The target is human Neuralized-like protein 4 (NEURL4), represented by this sequence: TLEFLENHGKNILLSNGNRTATRVASYNQGIVVINQPLVPQLLVQVRIDFLNRQWTSSLVLGVITCAPERLNFPASACALKRAAWLLRGRGVFHNGLKICEKFGPNLDTCPEGTILGLRLDSSGGLHLHVNGVDQGVAVPDVPQPCHALVDLYGQCEQVTIVNP

The starting design is a helical minibinder of 83 residues: SKEDLAKKLIELYKKALELVEKGASEEEIRKLLEEVVKIAEELGDEYLIDFAKLALEWFEDGDLDELRYYIELALEYAEELLE

This is the structural model for those sequences.
Amino acid sequence: TLEFLENHGKNILLSNGNRTATRVASYNQGIVVINQPLVPQLLVQVRIDFLNRQWTSSLVLGVITCAPERLNFPASACALKRAAWLLRGRGVFHNGLKICEKFGPNLDTCPEGTILGLRLDSSGGLHLHVNGVDQGVAVPDVPQPCHALVDLYGQCEQVTIVNP
Amino acid sequence: SKEDLAKKLIELYKKALELVEKGASEEEIRKLLEEVVKIAEELGDEYLIDFAKLALEWFEDGDLDELRYYIELALEYAEELLE
């Protein structure tokens, strides 16, 4: 069963059997990680439940390739300098460096109710899904094992893991 | 003291991130980032100075994603210095 890992950002409160993450303070410290590594037949999906449009940017999605149980999370996912591949806004980032300026839709504009998905293909390519539609390969060869990560950043105050 | 300066730097960076996320005026954000550069230079730490100057450069280029990124890196580094 997919759940958010108990090791998470300081401002996160887990609920709904650890399937819902809520950022209860500020605009950051909201990193959560899915408890199972990605494998080719696994689509990890989260629904955006609540947004606060007071903030200008929104959630970050991605994967980490190091062991998540011992990771000391920074204030935001974009500060991860090792073993991280992230989708932020329209860009793709590897270990904090932008490697693609524009991929897929702008995550900062996704409304409440949007279902965002991550999966690996058989070649190790990381795919983004938006409301069930595959947006293509964001990262062509992600090392395994890796875990899906969501940073409830800025606008994004609550997400829930949903079944495909 | 160096510890007091580092704590001030951290406070300024946190405020800068908040202002960026709230969409505060460019002048308000610029003023704060310029003060960050001054404090980083007073501390004399080459990495803090580089982070501060890069943050200001990304702000001037209008790339808020990179600005947020470098502020977060600077915070992580500065907080490690206090530990």

The target site consists largely of loops. It offers aromatic side chains in Tyr27, Trp55 and Tyr153, hydrogen-bonding groups in Thr56 and Ser57, and a nonpolar patch at Leu97, next to Gly96. Lys81, Arg88 and Lys98 add positive charge. Every structure and outcome here comes from computation, with nothing measured experimentally.

Each trial is compared with the reference, the best design so far. At first this is the starting design, which the prediction cannot place reliably on the target.

## Trial 1: positions 72 and 76

Tyrosine in place of Glu72 and valine in place of Glu76 leave the prediction equally poor. Both mutations trade negative charge on the binder's fourth helix for hydrophobic surface, but no dependable binding mode emerges, and neither is kept.

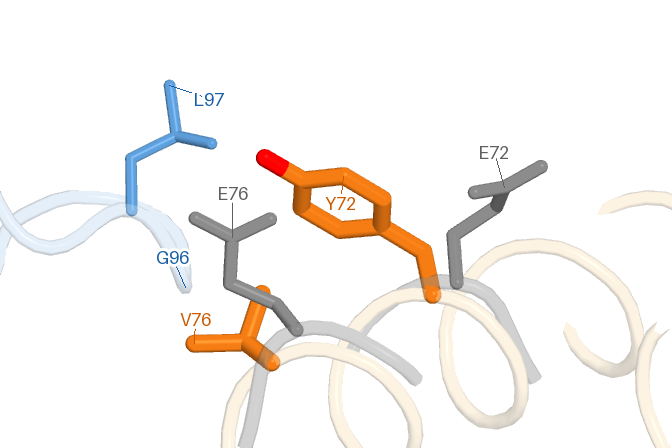
Binder Tyr72 and Val76 with target Gly96 and Leu97, showing old side chains in gray, new ones in orange and target residues in blue. Each close-up shows one of several predicted models, with close polar atoms joined by dashes; the text counts only contacts that most of the models share.

## Trial 2: positions 66 and 69

With leucine in place of Glu66 and phenylalanine in place of Tyr69, the design comes out level with the reference in the prediction. Removing a charge and a hydroxyl from helix 4 leaves the binder's placement uncertain, so the reference stands.

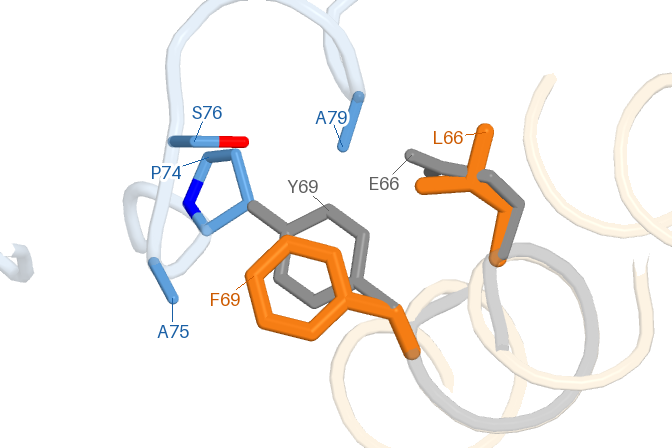
Binder Leu66 and Phe69 with target Pro74, Ala75, Ser76 and Ala79.

## Trial 3: leucines at 66 and 69

Leucine in place of both Glu66 and Tyr69 makes no difference to the predicted outcome. An aliphatic side chain at 69 settles the binder no better than an aromatic one, and the starting design remains the reference.

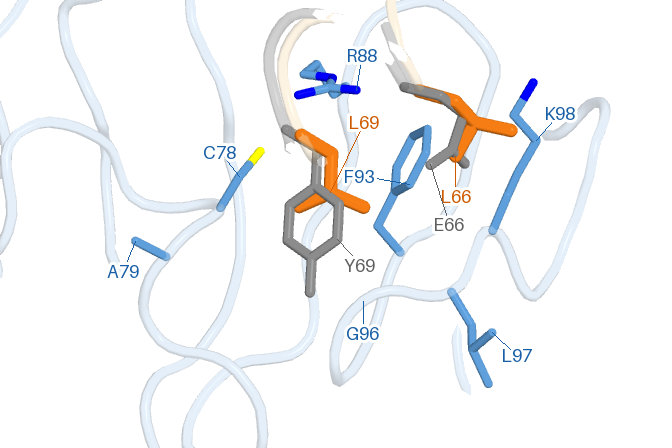
Binder Leu66 and Leu69 with target residues including Cys78, Arg88, Phe93 and Leu97.

## Trial 4: positions 45 and 58

Asparagine in place of Asp45 and alanine in place of Trp58 are predicted to stabilize the complex greatly. The binder now takes a definite position, with its loop residue Asn45 hydrogen-bonded to target Thr56. Ala58, on helix 3, makes no lasting contact. The new bond, the lost charge or the removal of a bulky ring could each contribute. Both mutations enter the reference.

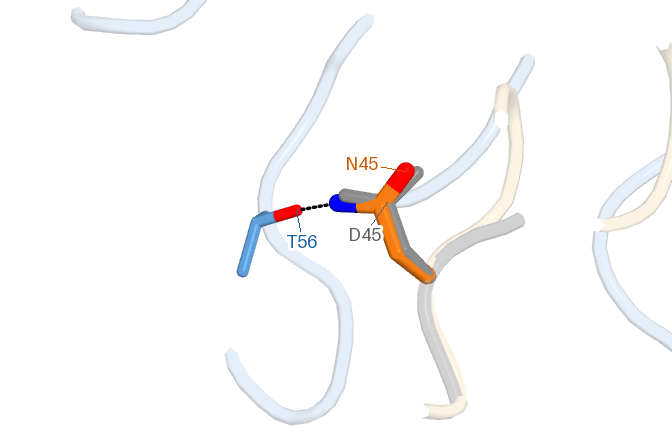
Asparagine in place of binder Asp45, with target Thr56.

## Trial 5: positions 45, 58 and 66

Aspartate in place of Asn45, glutamate in place of Ala58 and leucine in place of Glu66 put the design far behind in the prediction. In the reference, Asn45 bonds to target Thr56 and Glu66 forms a salt bridge with target Lys81. The variant has no reliable placement. Losing those interactions may matter, as may the added charge at 58. All three mutations are dropped.

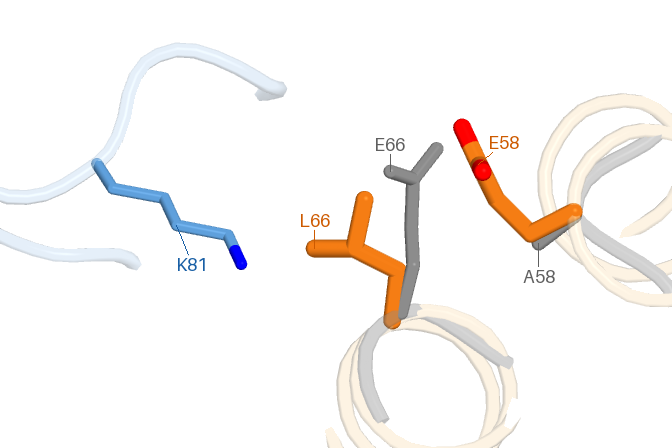
Binder Leu66 and Glu58 with target Lys81.

## Trial 6: positions 46 and 80

Tryptophan in place of Glu46, with glutamine in place of Glu80, is predicted to destabilize the complex severely. Binder Glu46, on helix 3, nestles against target Tyr27, Trp55, Tyr153 and Gly154 and hydrogen-bonds to Thr56 and Ser57. Binder Glu80 pairs with target Lys98. The variant loses its defined position, perhaps because tryptophan fits poorly, though the missing salt bridge could also count. The reference stays.

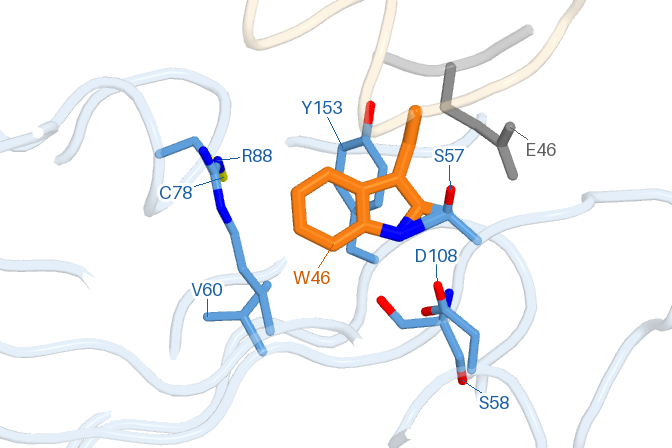
Tryptophan in place of binder Glu46, with target residues including Ser57, Val60, Arg88 and Tyr153.

## Trial 7: positions 66, 69 and 73

With aspartate in place of Glu66, tryptophan in place of Tyr69 and alanine in place of Leu73, the design comes out behind in the prediction. Asp66 preserves the salt bridge to target Lys81. Tyr69, however, lies against target Lys81, Asn95 and Gly96 and bonds to the Gly96 backbone, whereas Trp69 meets only Leu97. Ala73 gives up a marginal contact with target Gly96. Farther away, hydrogen bonds to target Thr56 and Ser57 disappear, suggesting that the disturbance spreads. Nothing is kept.

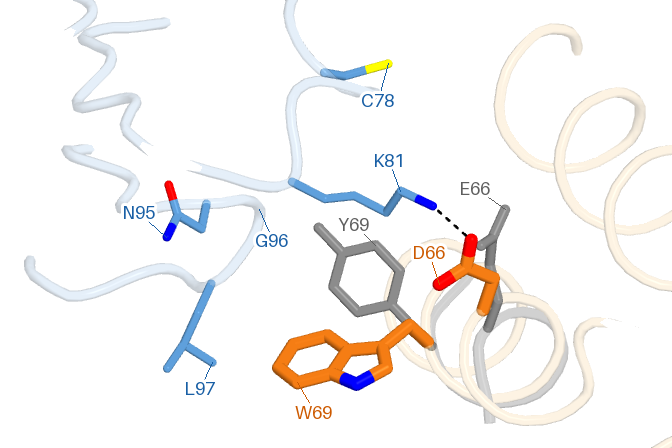
Binder Trp69 and Asp66 with target Cys78, Lys81, Asn95, Gly96 and Leu97.

## Trial 8: positions 45, 51, 66 and 69

This trial puts aspartate in place of Asn45, leucine in place of Phe51, tryptophan in place of Glu66 and glutamate in place of Tyr69, and comes out ahead in the prediction. Trp66 exchanges a salt bridge for packing across target Lys81, Gly96 and Leu97. A broad ring suits this surface, since even lysine has a hydrocarbon stem. Glu69 rests on target Leu97, and binder Tyr70 now reaches target Lys81.

This packing plausibly outweighs the losses, which include Phe51's contact with target Cys78 and hydrogen bonds to target Thr56, Ser57 and Gly96. All four mutations carry forward, with no way to credit one alone.

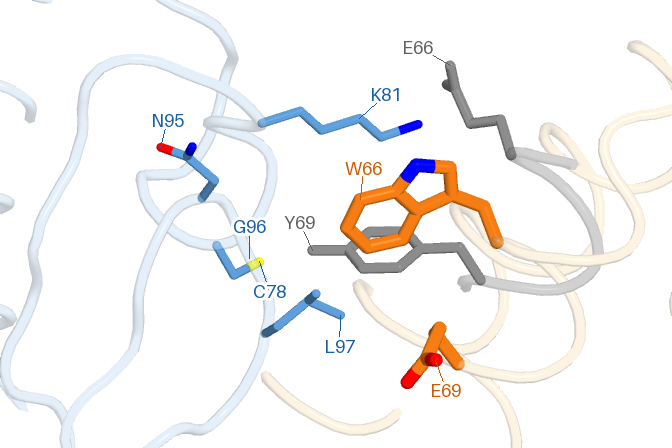
Binder Glu69 and Trp66 with target Cys78, Lys81, Asn95, Gly96 and Leu97.

## Trial 9: positions 43 and 51

Threonine in place of Leu43 and phenylalanine in place of Leu51 are predicted to destabilize the complex sharply. The binder sits differently, with Phe51 against target Lys81 where Leu51 has no steady partner. Position 43, on helix 2, makes no regular contact in either design, so any effect there is probably indirect. Both mutations are discarded.

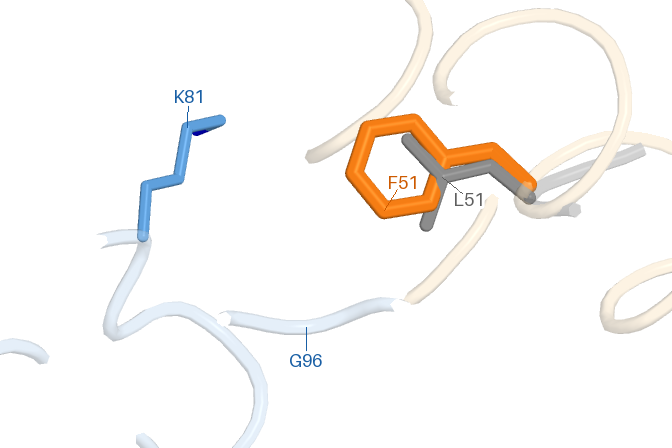
Phenylalanine in place of binder Leu51, with target Lys81 and Gly96.

## Trial 10: positions 51 and 69

Phenylalanine in place of Leu51 and tyrosine in place of Glu69 leave the design far behind in the prediction. Tyr69 touches target Gly96 as well as Leu97, but the binder again shifts, and Phe51 finds no consistent partner. Phenylalanine is common to both shifted variants and may suit this background poorly, although the contacts do not show why. The reference is unchanged.

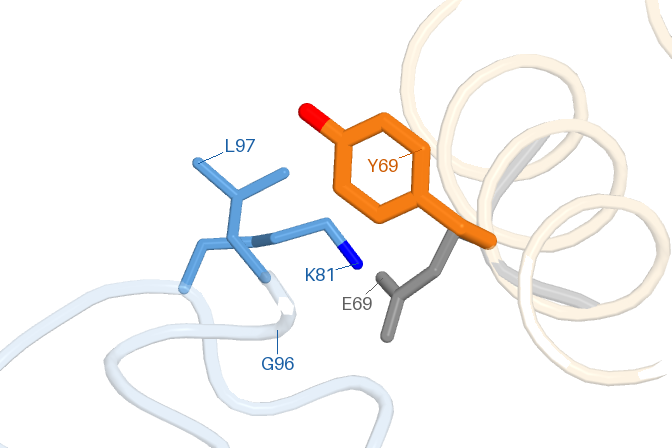
Tyrosine in place of binder Glu69, with target Lys81, Gly96 and Leu97.

## Trial 11: positions 46, 51 and 69

Leucine in place of Glu46, with tyrosine in place of both Leu51 and Glu69, is predicted to stabilize the complex. Leu46 retains contact with target Tyr27, Trp55 and Tyr153, probably avoiding the cost of burying a charge among rings, while its backbone bonds to Thr56 and Tyr153. Tyr51 gains a hydrogen bond to target Arg88, which a phenylalanine side chain could not make. Tyr69 stays on target Leu97 and adds bonds to the backbone of Gly96 and Lys98. Binder Tyr47 also settles against target Ser57 and Tyr153. The three mutations join the reference as a group.

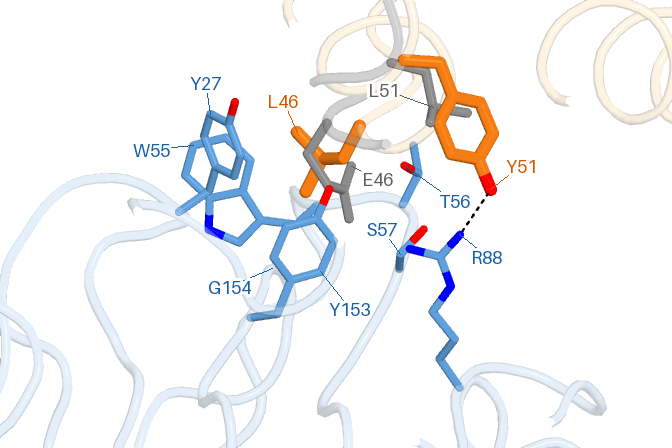
Binder Leu46 and Tyr51 with target residues including Tyr27, Trp55, Thr56, Arg88 and Tyr153.

## Trial 12: position 76

Leucine in place of Glu76 comes out behind in the prediction. On helix 4, Glu76 forms a salt bridge with target Lys98, whereas leucine only grazes target Leu97. The charge pair seems worth having despite the nearby negative charge of target Glu101, although other contacts are also gained and lost. Glu76 is retained.

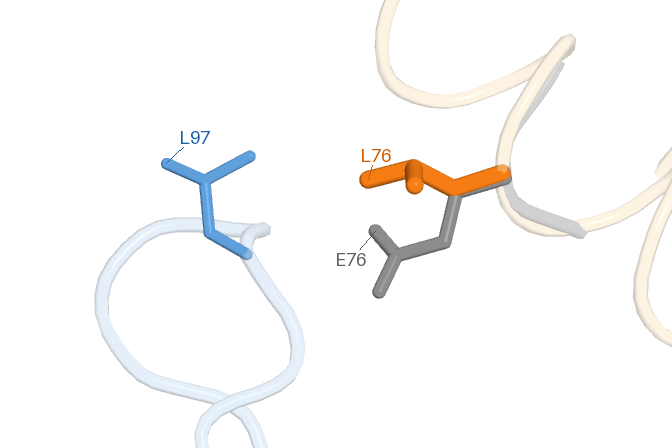
Leucine in place of binder Glu76, with target Leu97.

## Trial 13: position 46

Isoleucine in place of Leu46 is predicted to destabilize the complex greatly. Leucine fits against the target's aromatic cluster, but with its isomer the binder cannot be placed with confidence. Isoleucine branches closer to the backbone, which may spoil that fit or the neighboring backbone hydrogen bonds. Leu46 stays.

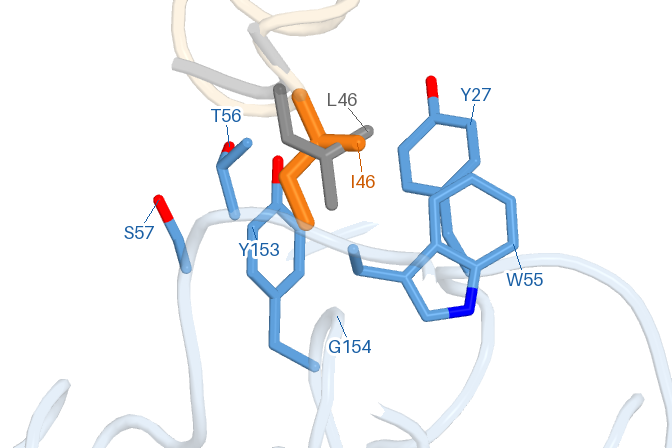
Isoleucine in place of binder Leu46, with target residues including Tyr27, Trp55 and Tyr153.

## Trial 14: position 42

Glutamine in place of Glu42 leaves the prediction about level. Neither side chain on helix 2 engages the target steadily, consistent with the charge mattering little. A few contacts change elsewhere, and the mutation is not adopted.

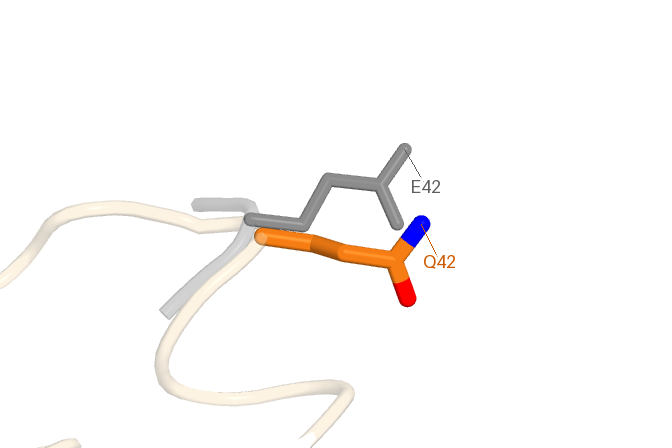
Glutamine in place of binder Glu42, with no target residue near enough to draw.

## What the predictions favor

The best design, far ahead of the start in the prediction, comes from trial 11: SKEDLAKKLIELYKKALELVEKGASEEEIRKLLEEVVKIAEELGDLYLIDYAKLALEAFEDGDLDWLRYYIELALEYAEELLE

It differs from the start by Leu46, Tyr51, Ala58 and Trp66, since positions 45 and 69 have returned to their original residues.

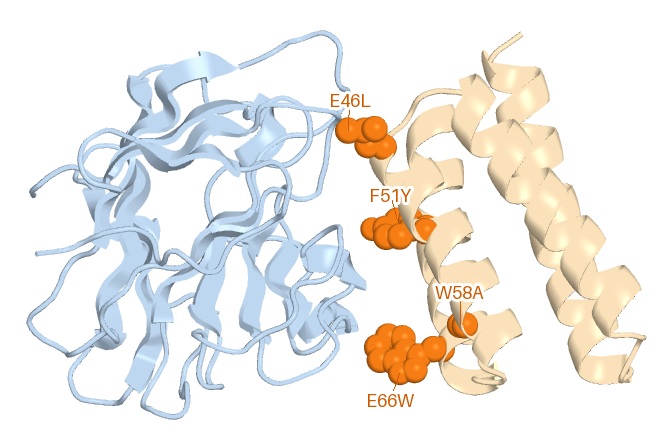
The final complex, with the target pale blue, the binder pale orange and side chains that differ from the start as orange spheres.

The predictions favor a binder that engages NEURL4 with two helices. On helix 3, they favor leucine at 46 against the target's aromatic cluster and tyrosine at 51 bonding to target Arg88. Untested neighbors support these: Tyr47 lies on target Ser57, Arg88 and Tyr153, Asp50 hydrogen-bonds to target Tyr27, Ser76 and Tyr153, and Leu54 covers target Ala79.

On helix 4, the favored arrangement sets aromatic Trp66, Tyr69 and Tyr70 over the target surface around Lys81 and Leu97, with Tyr69 bonding to the backbone and an acidic residue at 76 pairing with target Lys98.

The clearest things to avoid are isoleucine at 46 and leucine at 76, each tested alone. Tryptophan at 46 or 69, and phenylalanine at 51 alongside Trp66, are also disfavored in the predictions, though that evidence comes only from combined mutations.